Q: How can a minibinder cover greasy helical side chains while also satisfying the polar loops and strands beside them? That is the problem at this site on a DUF1659 domain-containing protein from Bacillota.

Target: MAVSKVPQSSRAGIKVQTGVSTAGAPVYRVRSLQNVKAAALDEDVYAVAQAMAALQQHAVVSISRVDEANLVNE

Starting binder: GELEELEWDELFGILAALAEMIKSDDEEAIEEAIEVFEEIAEEEGVEVDERVAEAAKIAIRLVKKGVLDVDKESEFGEGKEKAKEYMKRRQ

Structure prediction before any mutation:
Amino acid sequence: MAVSKVPQSSRAGIKVQTGVSTAGAPVYRVRSLQNVKAAALDEDVYAVAQAMAALQQHAVVSISRVDEANLVNE
Amino acid sequence: GELEELEWDELFGILAALAEMIKSDDEEAIEEAIEVFEEIAEEEGVEVDERVAEAAKIAIRLVKKGVLDVDKESEFGEGKEKAKEYMKRRQ
């Protein structure tokens, strides 16, 4: 029996800096784009994340991708 | 107060729904969707300048390209209903 990985869904995270704490450290917020198709190309996911980030004023620190998958024994 | 958080999630849903509702991806269809987006955003108190309009066009094109699974209505509910309402007004 072999265990295989079955992709389920993906999401993109957009980390922005919203401010600075009273101690002088940067304050971050992560905004998520849900329902990214698992087969979507990284380039396209990055492009849509950048477009959505342009809808807000905070500086983008990073864009990330999270993939979810089931492990099945068939 | 925290308009960017609420508006961002709702705006995303509106853009995704508009991308699903336009019949083509030509420039005229995209411009019509942007006009609807601008009407909705301004009613919600979101300022739509040139930067925001350009970003919305890019987002609509990428949703038409199939980056997002827009069939999951629970993720887009309120924004989707607003997009449908405003598109119907323009018919």
């Amino acid at each position: 029996m072999a265990v295989s990985k079955v992709p389920q869904s993906s999401r993109a995270g957009i980390k922005v800096q919203t401010g600075v704490s009273t101690a002088g450290a940067p304050v971050y917020r992560v905004r998520s784009l849900q329902n990214v198709k698992a087969a979507a190309l990284d380039e396209d996911v990055y492009a849509v994340a950048q477009a959505m980030a342009a809808l807000q004023q905070h500086a983008v620190v990073s864009i990330s991708r999270v993939d979810e998958a089931n492990l099945v024994n068939e | 107060g925290e308009l960017e958080e609420l508006e961002w999630d709702e705006l995303f849903g509106i853009l995704a729904a508009l991308a699903e509702m336009i019949k083509s991806d030509d420039e005229e269809a995209i411009e019509e969707a942007i006009e609807v987006f601008e009407e909705i955003a301004e009613e919600e108190g979101v300022e739509v300048d040139e930067r925001v309009a350009e970003a919305a066009k890019i987002a609509i094109r990428l949703v038409k390209k199939g980056v997002l699974d827009v069939d999951k209505e629970s993720e887009f509910g309120e924004g989707k209903e607003k997009a449908k309402e405003y598109m119907k007004r323009r018919q």

A: Structures and binding changes here come from a computer model's assessment of predicted interfaces, not from measurement. Each candidate is compared with the reference, the best design so far. Substitutions are always in the binder, and the residues they touch are the target's.

Q: Binder Glu5 forms a salt bridge with target Arg29, and Leu68 rests on Val36. Tell me whether arginine in place of both leaves predicted binding better or worse.

A: Worse, and the model cannot place the binder reliably. Like charges may repel at Arg29, or Arg68 may suit its nonpolar neighbor poorly.

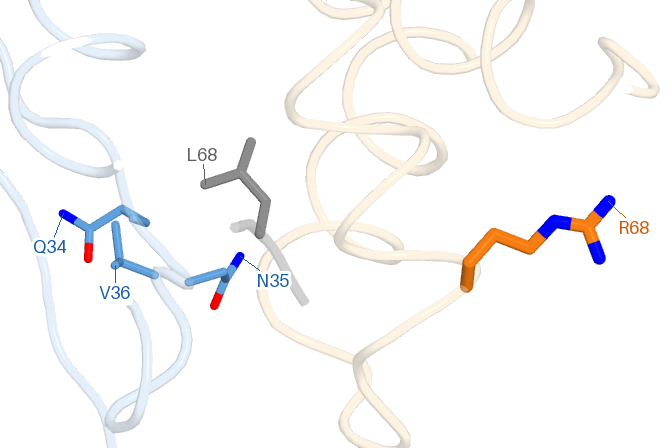
Arginine replacing Leu68, laid onto the earlier pose near target Gln34, Asn35 and Val36, with the old side chain gray, the new orange and the target blue. These views use one predicted model apiece and draw its polar contacts as dashes; the text goes by what most predictions agree on, which may be fewer bonds.

Q: Lys65 makes a salt bridge with target Asp44, and Phe76 grazes Asn35. In which direction do arginine in place of Lys65 and tyrosine in place of Phe76 push predicted binding?

A: Nowhere; it stays put. The salt bridge goes, while Tyr76 hydrogen-bonds to the Gln34 backbone, perhaps compensating.

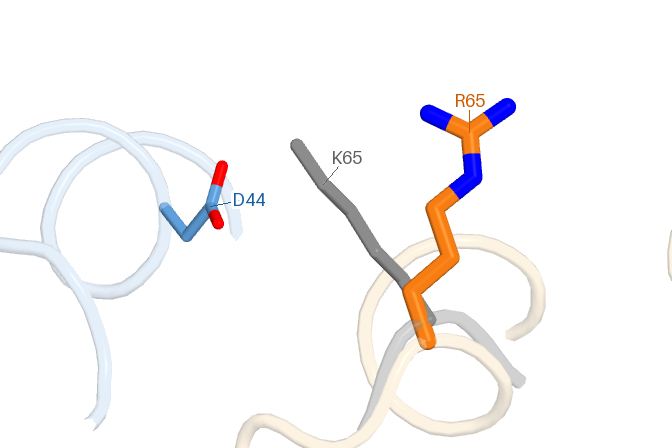
Arginine replacing Lys65, with target Asp44.

Q: Leu15 lies against target Met52, and Ala56 brushes Leu55. Is lysine in place of Leu15, with leucine in place of Ala56, a predicted upgrade or downgrade?

A: A downgrade, with no dependable pose. Burying a charge beside Met52 could be costly, and leucine may crowd position 56.

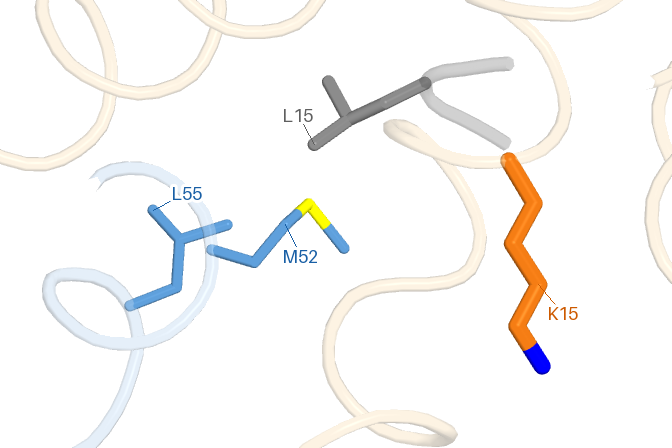
Lysine replacing Leu15, with target Met52 and Leu55.

Q: Asp9 has no lasting contact, and Ala55 sits on target Ala51. Is modelled binding better or worse with asparagine in place of Asp9 and glycine in place of Ala55?

A: Neither; it looks about equal. Asn9 stays clear, and Gly55 only skims Ala51 and Ala54, so the lost methyl apparently matters little.

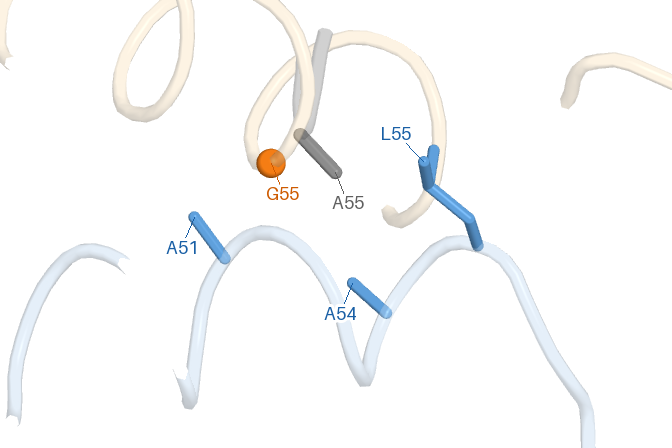
Glycine replacing Ala55, with target Ala51, Ala54 and Leu55.

Q: Leu15 meets target Met52, and Phe76 skims Asn35. Which way do isoleucine in place of Leu15 and leucine in place of Phe76 move predicted binding?

A: Nowhere. Ile15 reaches Met52 and Leu55, while Leu76 loses touch. Unlike lysine, isoleucine keeps the patch nonpolar, which probably explains the tolerance.

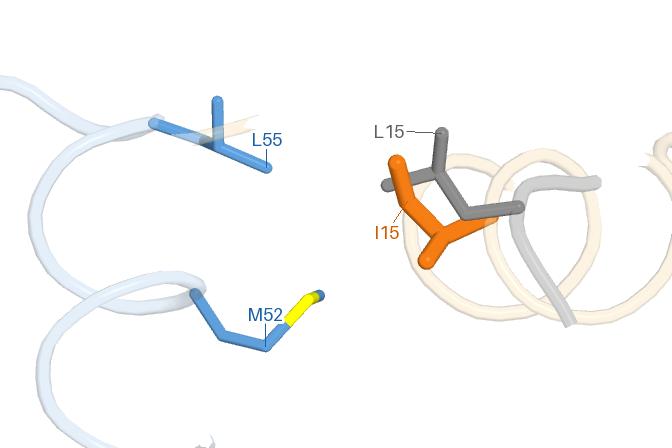
Isoleucine replacing Leu15, with target Met52 and Leu55.

Q: Ala59 just reaches target Ala51 and Met52, and Leu68 rests on Val36. Upgrade or downgrade for valine in place of Ala59 and isoleucine in place of Leu68?

A: A large predicted upgrade, and the new reference. Val59 nestles against Val48, Ala51 and Met52, and Ile68 covers Asn35 and Val36. Binder Leu6 and Trp8 also gain hydrogen bonds. Snugger nonpolar packing is the likely reason, though the credit cannot be divided.

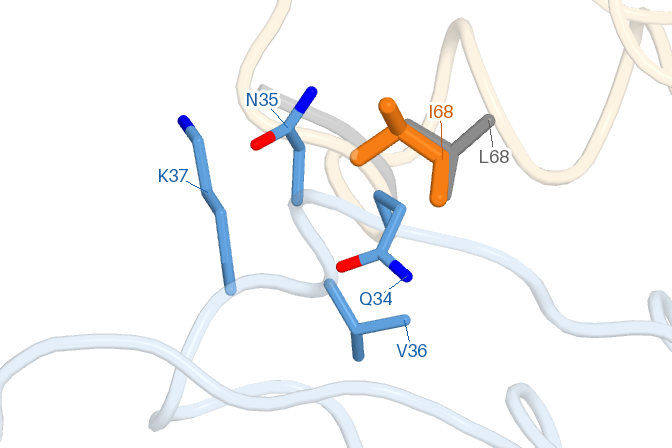
Isoleucine replacing Leu68, with target Gln34 through Lys37.

Q: Ile68 covers target Asn35 and Val36, and Lys72 leans on Asn35. Tell me whether lysine in place of Ile68 and serine in place of Lys72 make predicted binding better or worse.

A: Worse. Lys68 shifts to Leu33 and hydrogen-bonds to the Gln34 backbone, Ser72 makes no steady contact, and binder Trp8 leaves Leu33. A polar bond seems poor payment for the lost packing.

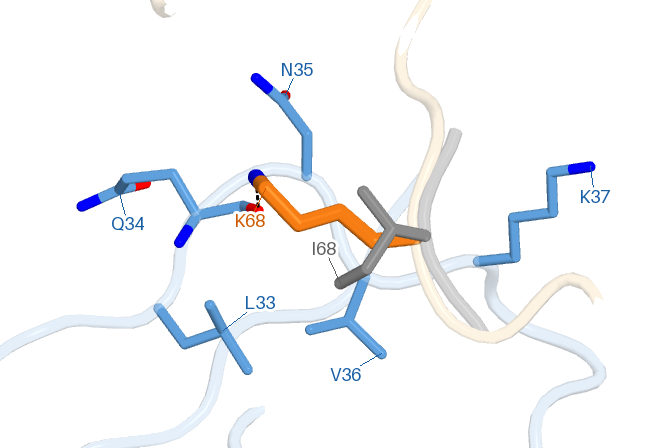
Lysine replacing Ile68, with target Leu33 through Lys37.

Q: Glu4 hydrogen-bonds to target His58, and Val52 now only grazes Leu55. Where do serine in place of Glu4 and glutamine in place of Val52 push predicted binding?

A: Upward, and both are kept. Ser4 settles against Gln56, while Gln52 lies on Leu55 and hydrogen-bonds to its backbone. Glutamine's longer reach and amide plausibly suit this helix end.

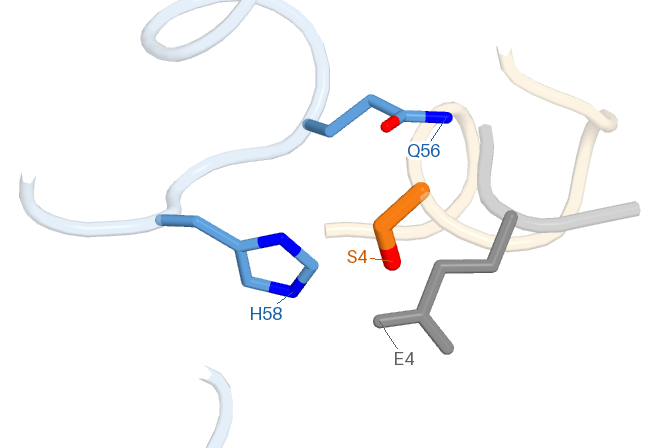
Serine replacing Glu4, with target Gln56 and His58.

Q: Gly66 brushes target Lys37, while Asp69 leans on it and pairs backbones with Asn35. Is glutamate in place of Gly66, with asparagine in place of Asp69, an upgrade or downgrade?

A: A predicted downgrade. Glu66 gains a salt bridge with Lys37, but Asn69 keeps only the backbone bond, and binder Trp8 and Val59 lose Leu33 and Val48, respectively. The loop may need glycine's flexibility.

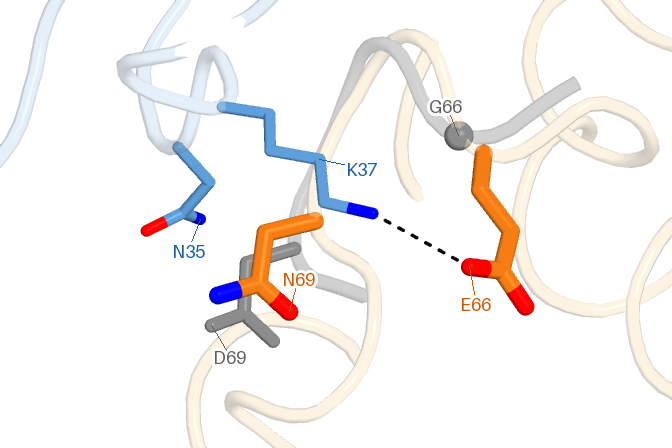
Glutamate replacing Gly66 and asparagine replacing Asp69, with target Asn35 and Lys37.

Q: Gly1 has no steady partner, and Ala56 brushes target Leu55. Better or worse with tyrosine in place of Gly1 and histidine in place of Ala56?

A: Far worse in the prediction, and the pose becomes uncertain. Leucine at 56 also accompanied an uncertain pose, suggesting little room there, though neither substitution comes alone.

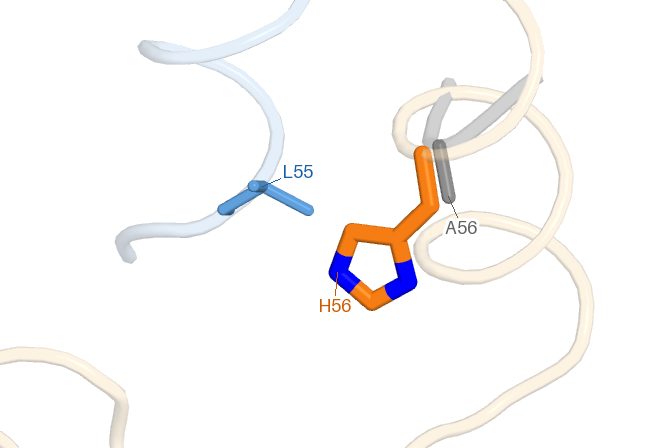
Histidine replacing Ala56, with target Leu55.

Q: Glu7 skims target Arg31 and Gln56, and Glu73 hydrogen-bonds to Asn35. Which way does aspartate in place of each move predicted binding?

A: It stays put. Asp7 still skims Gln56, and Asp73 loses the hydrogen bond, which was probably dispensable.

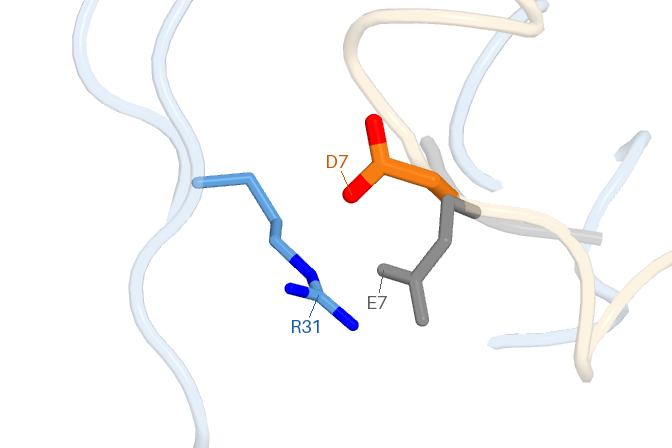
Aspartate replacing Glu7, with target Arg31.

Q: Phe12 covers target Leu33 and Met52. Val67 touches Asp44 and Val45 and pairs backbones with Lys37. Upgrade or downgrade for aspartate in place of Phe12 and isoleucine in place of Val67?

A: A predicted downgrade. Ile67 keeps the backbone bond and now meets Ala40, Asp44 and Val48. Asp12 holds a charge against Leu33 and Met52, a likely penalty, and binder Leu6 and Gln52 lose hydrogen bonds.

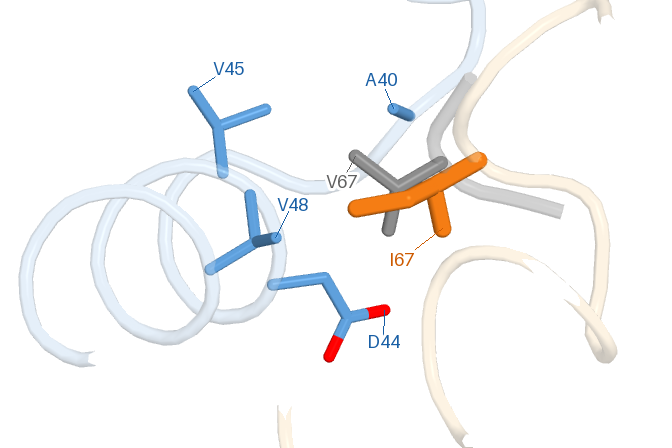
Isoleucine replacing Val67, with target Ala40, Asp44, Val45 and Val48.

Q: Gln52 bonds to target Leu55, and Val59 meets Val48, Ala51 and Met52. Is modelled binding better or worse with valine in place of Gln52 and leucine in place of Val59?

A: Worse. Leu59 additionally reaches Leu55, but Val52 cannot make glutamine's hydrogen bond, and binder Leu6 and Trp8 lose theirs. Leucine's extra bulk may unsettle the fit.

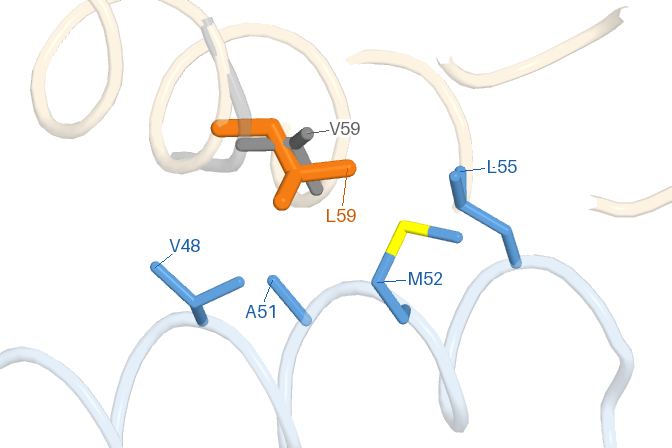
Leucine replacing Val59, with target Val48, Ala51, Met52 and Leu55.

Q: Glu2 has no lasting contact, and Leu6 bonds through its backbone to target Gln56. In which direction do serine in place of Glu2 and methionine in place of Leu6 push predicted binding?

A: Upward, giving a new reference. Ser2 stays free, Met6 keeps the bond, and binder Leu3 adds a backbone bond to Gln56. The effect may be indirect, through the tail's positioning.

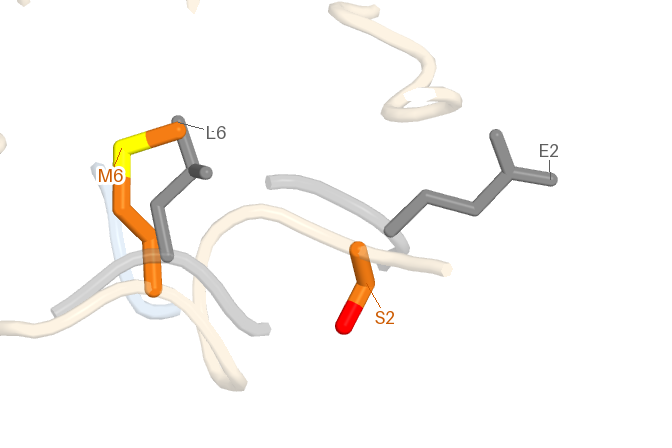
Serine replacing Glu2 and methionine replacing Leu6, with no target residue close enough to draw.

Q: Leu3 rests on target Leu55 and bonds to Gln56, while Ile68 covers Asn35 and Val36. Is histidine in place of Leu3, with arginine in place of Ile68, an upgrade or downgrade?

A: A large predicted downgrade. His3 lets go, and Arg68 trades its packing for a hydrogen bond to the Gln34 backbone. Losing nonpolar anchors at both ends of the site probably explains it.

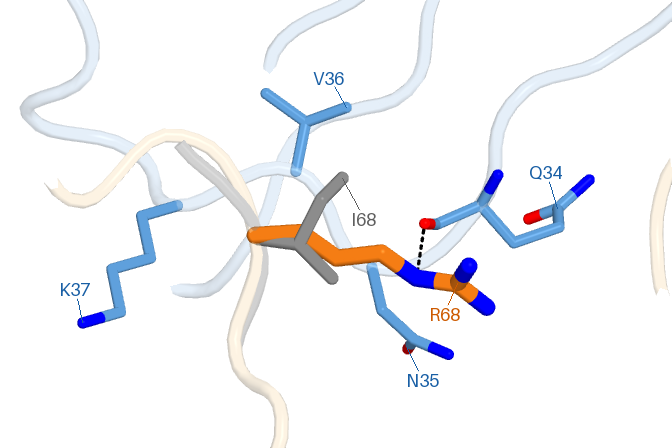
Arginine replacing Ile68, with target Gln34 through Lys37.

Q: Glu7 grazes target Gln56, and Glu10 has no steady partner. Better or worse with serine in place of Glu7 and tyrosine in place of Glu10?

A: Better, by prediction, and both carry forward. Ser7 still only grazes Gln56 and Tyr10 finds no partner, so the contacts don't explain the gain.

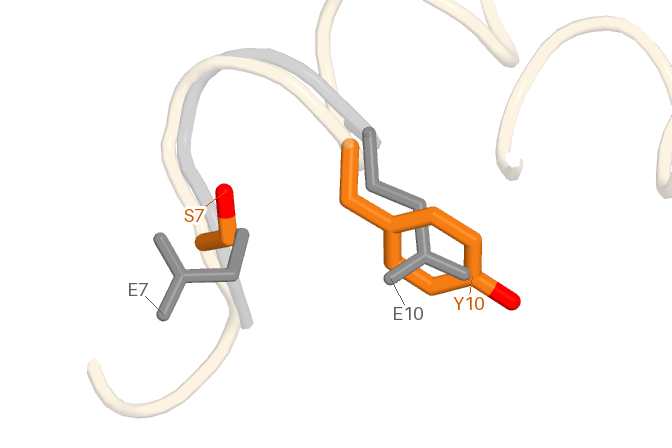
Serine replacing Glu7 and tyrosine replacing Glu10, with no target residue close enough to draw.

Q: Neither Arg51 nor Glu75 steadily touches the target in this reference. Where do glutamate in place of Arg51 and serine in place of Glu75 push predicted binding?

A: Nowhere. Neither replacement engages the target, so charge at these positions seems unimportant.

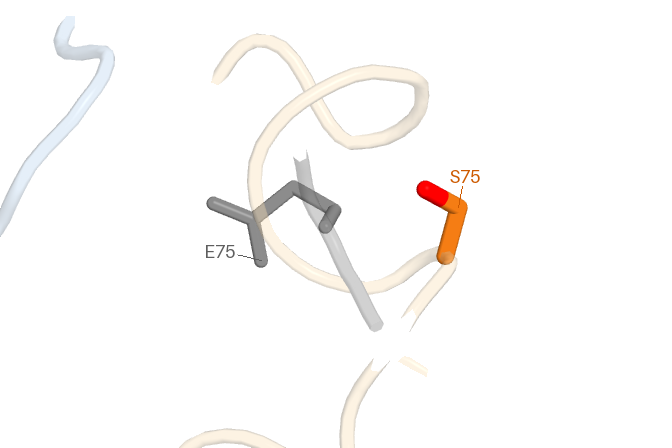
Serine replacing Glu75, with the old binder laid onto the new pose and no target residue close enough to draw.

Q: Val46 and Lys64 also lack steady target contacts. Upgrade or downgrade for serine in place of Val46 and arginine in place of Lys64?

A: Neither; the model sees a sideways move. Both presumably lie too far from the interface to matter, although binder Phe37 now meets target Leu55.

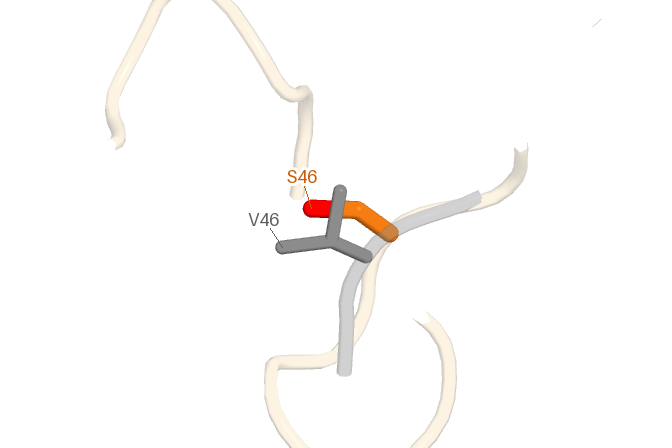
Serine replacing Val46, with no target residue close enough to draw.

Q: Glu5 now has no steady partner, and Phe12 covers target Leu33 and Met52. Tell me whether lysine in place of Glu5 and alanine in place of Phe12 leave predicted binding better or worse.

A: Worse. Lys5 stays free, Ala12 scarcely reaches either residue, and binder Leu11 loses Met52 and Leu55. Together with the aspartate result, this suggests position 12 needs nonpolar bulk.

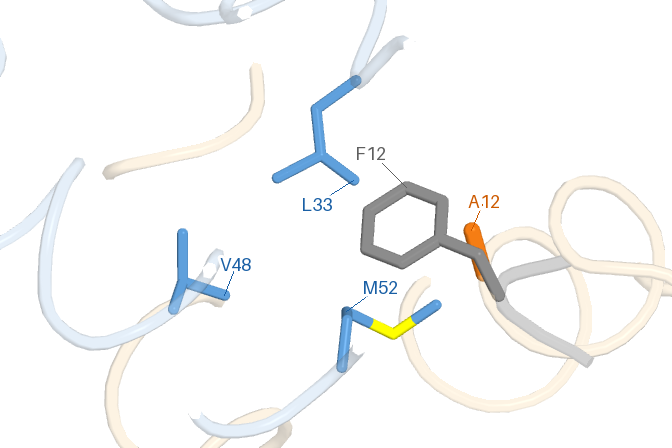
Alanine replacing Phe12, with target Leu33, Val48 and Met52.

Q: Which design comes out best overall?

A: The reference carrying Ser2, Ser4, Met6, Ser7, Tyr10, Gln52, Val59 and Ile68. It is predicted to bind far better than the start, with a confidently modelled interface.

Final binder: GSLSEMSWDYLFGILAALAEMIKSDDEEAIEEAIEVFEEIAEEEGVEVDERQAEAAKIVIRLVKKGVIDVDKESEFGEGKEKAKEYMKRRQ

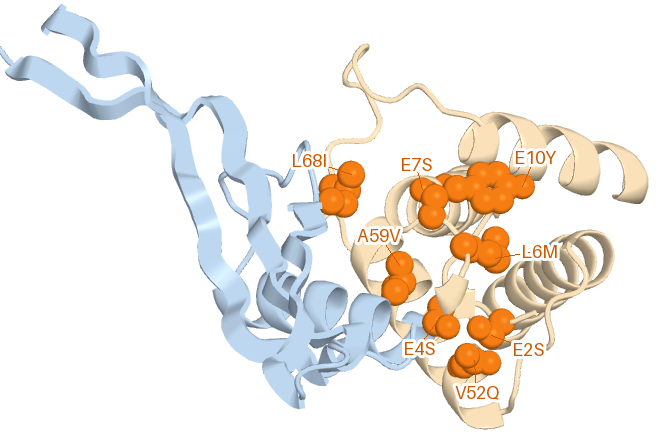
The final complex, with the target pale blue, the binder pale orange and side chains that differ from the start as orange spheres.

Q: So what does this target want from a binder?

A: The predictions favor a fitted nonpolar core. Binder Trp8 and Phe12 cover target Leu33 and Met52, Leu3 and Leu11 meet Leu55, and Ile58, Val59 and Leu62 line the helix around Val48 and Ala51. Position 59 appears to suit a compact branched side chain, and 68 a nonpolar one such as isoleucine against Val36.

Around that core, they favor hydrogen bonds involving backbone: binder Val67 and Asp69 with target Lys37 and Asn35, Leu3 and Met6 with Gln56, and Gln52 with Leu55.

They disfavor charge at binder positions 12, 15 and 68, bulk at 56, shrinking Phe12, and trading packing for a salt bridge. Since the substitutions come in pairs, each preference remains an inference.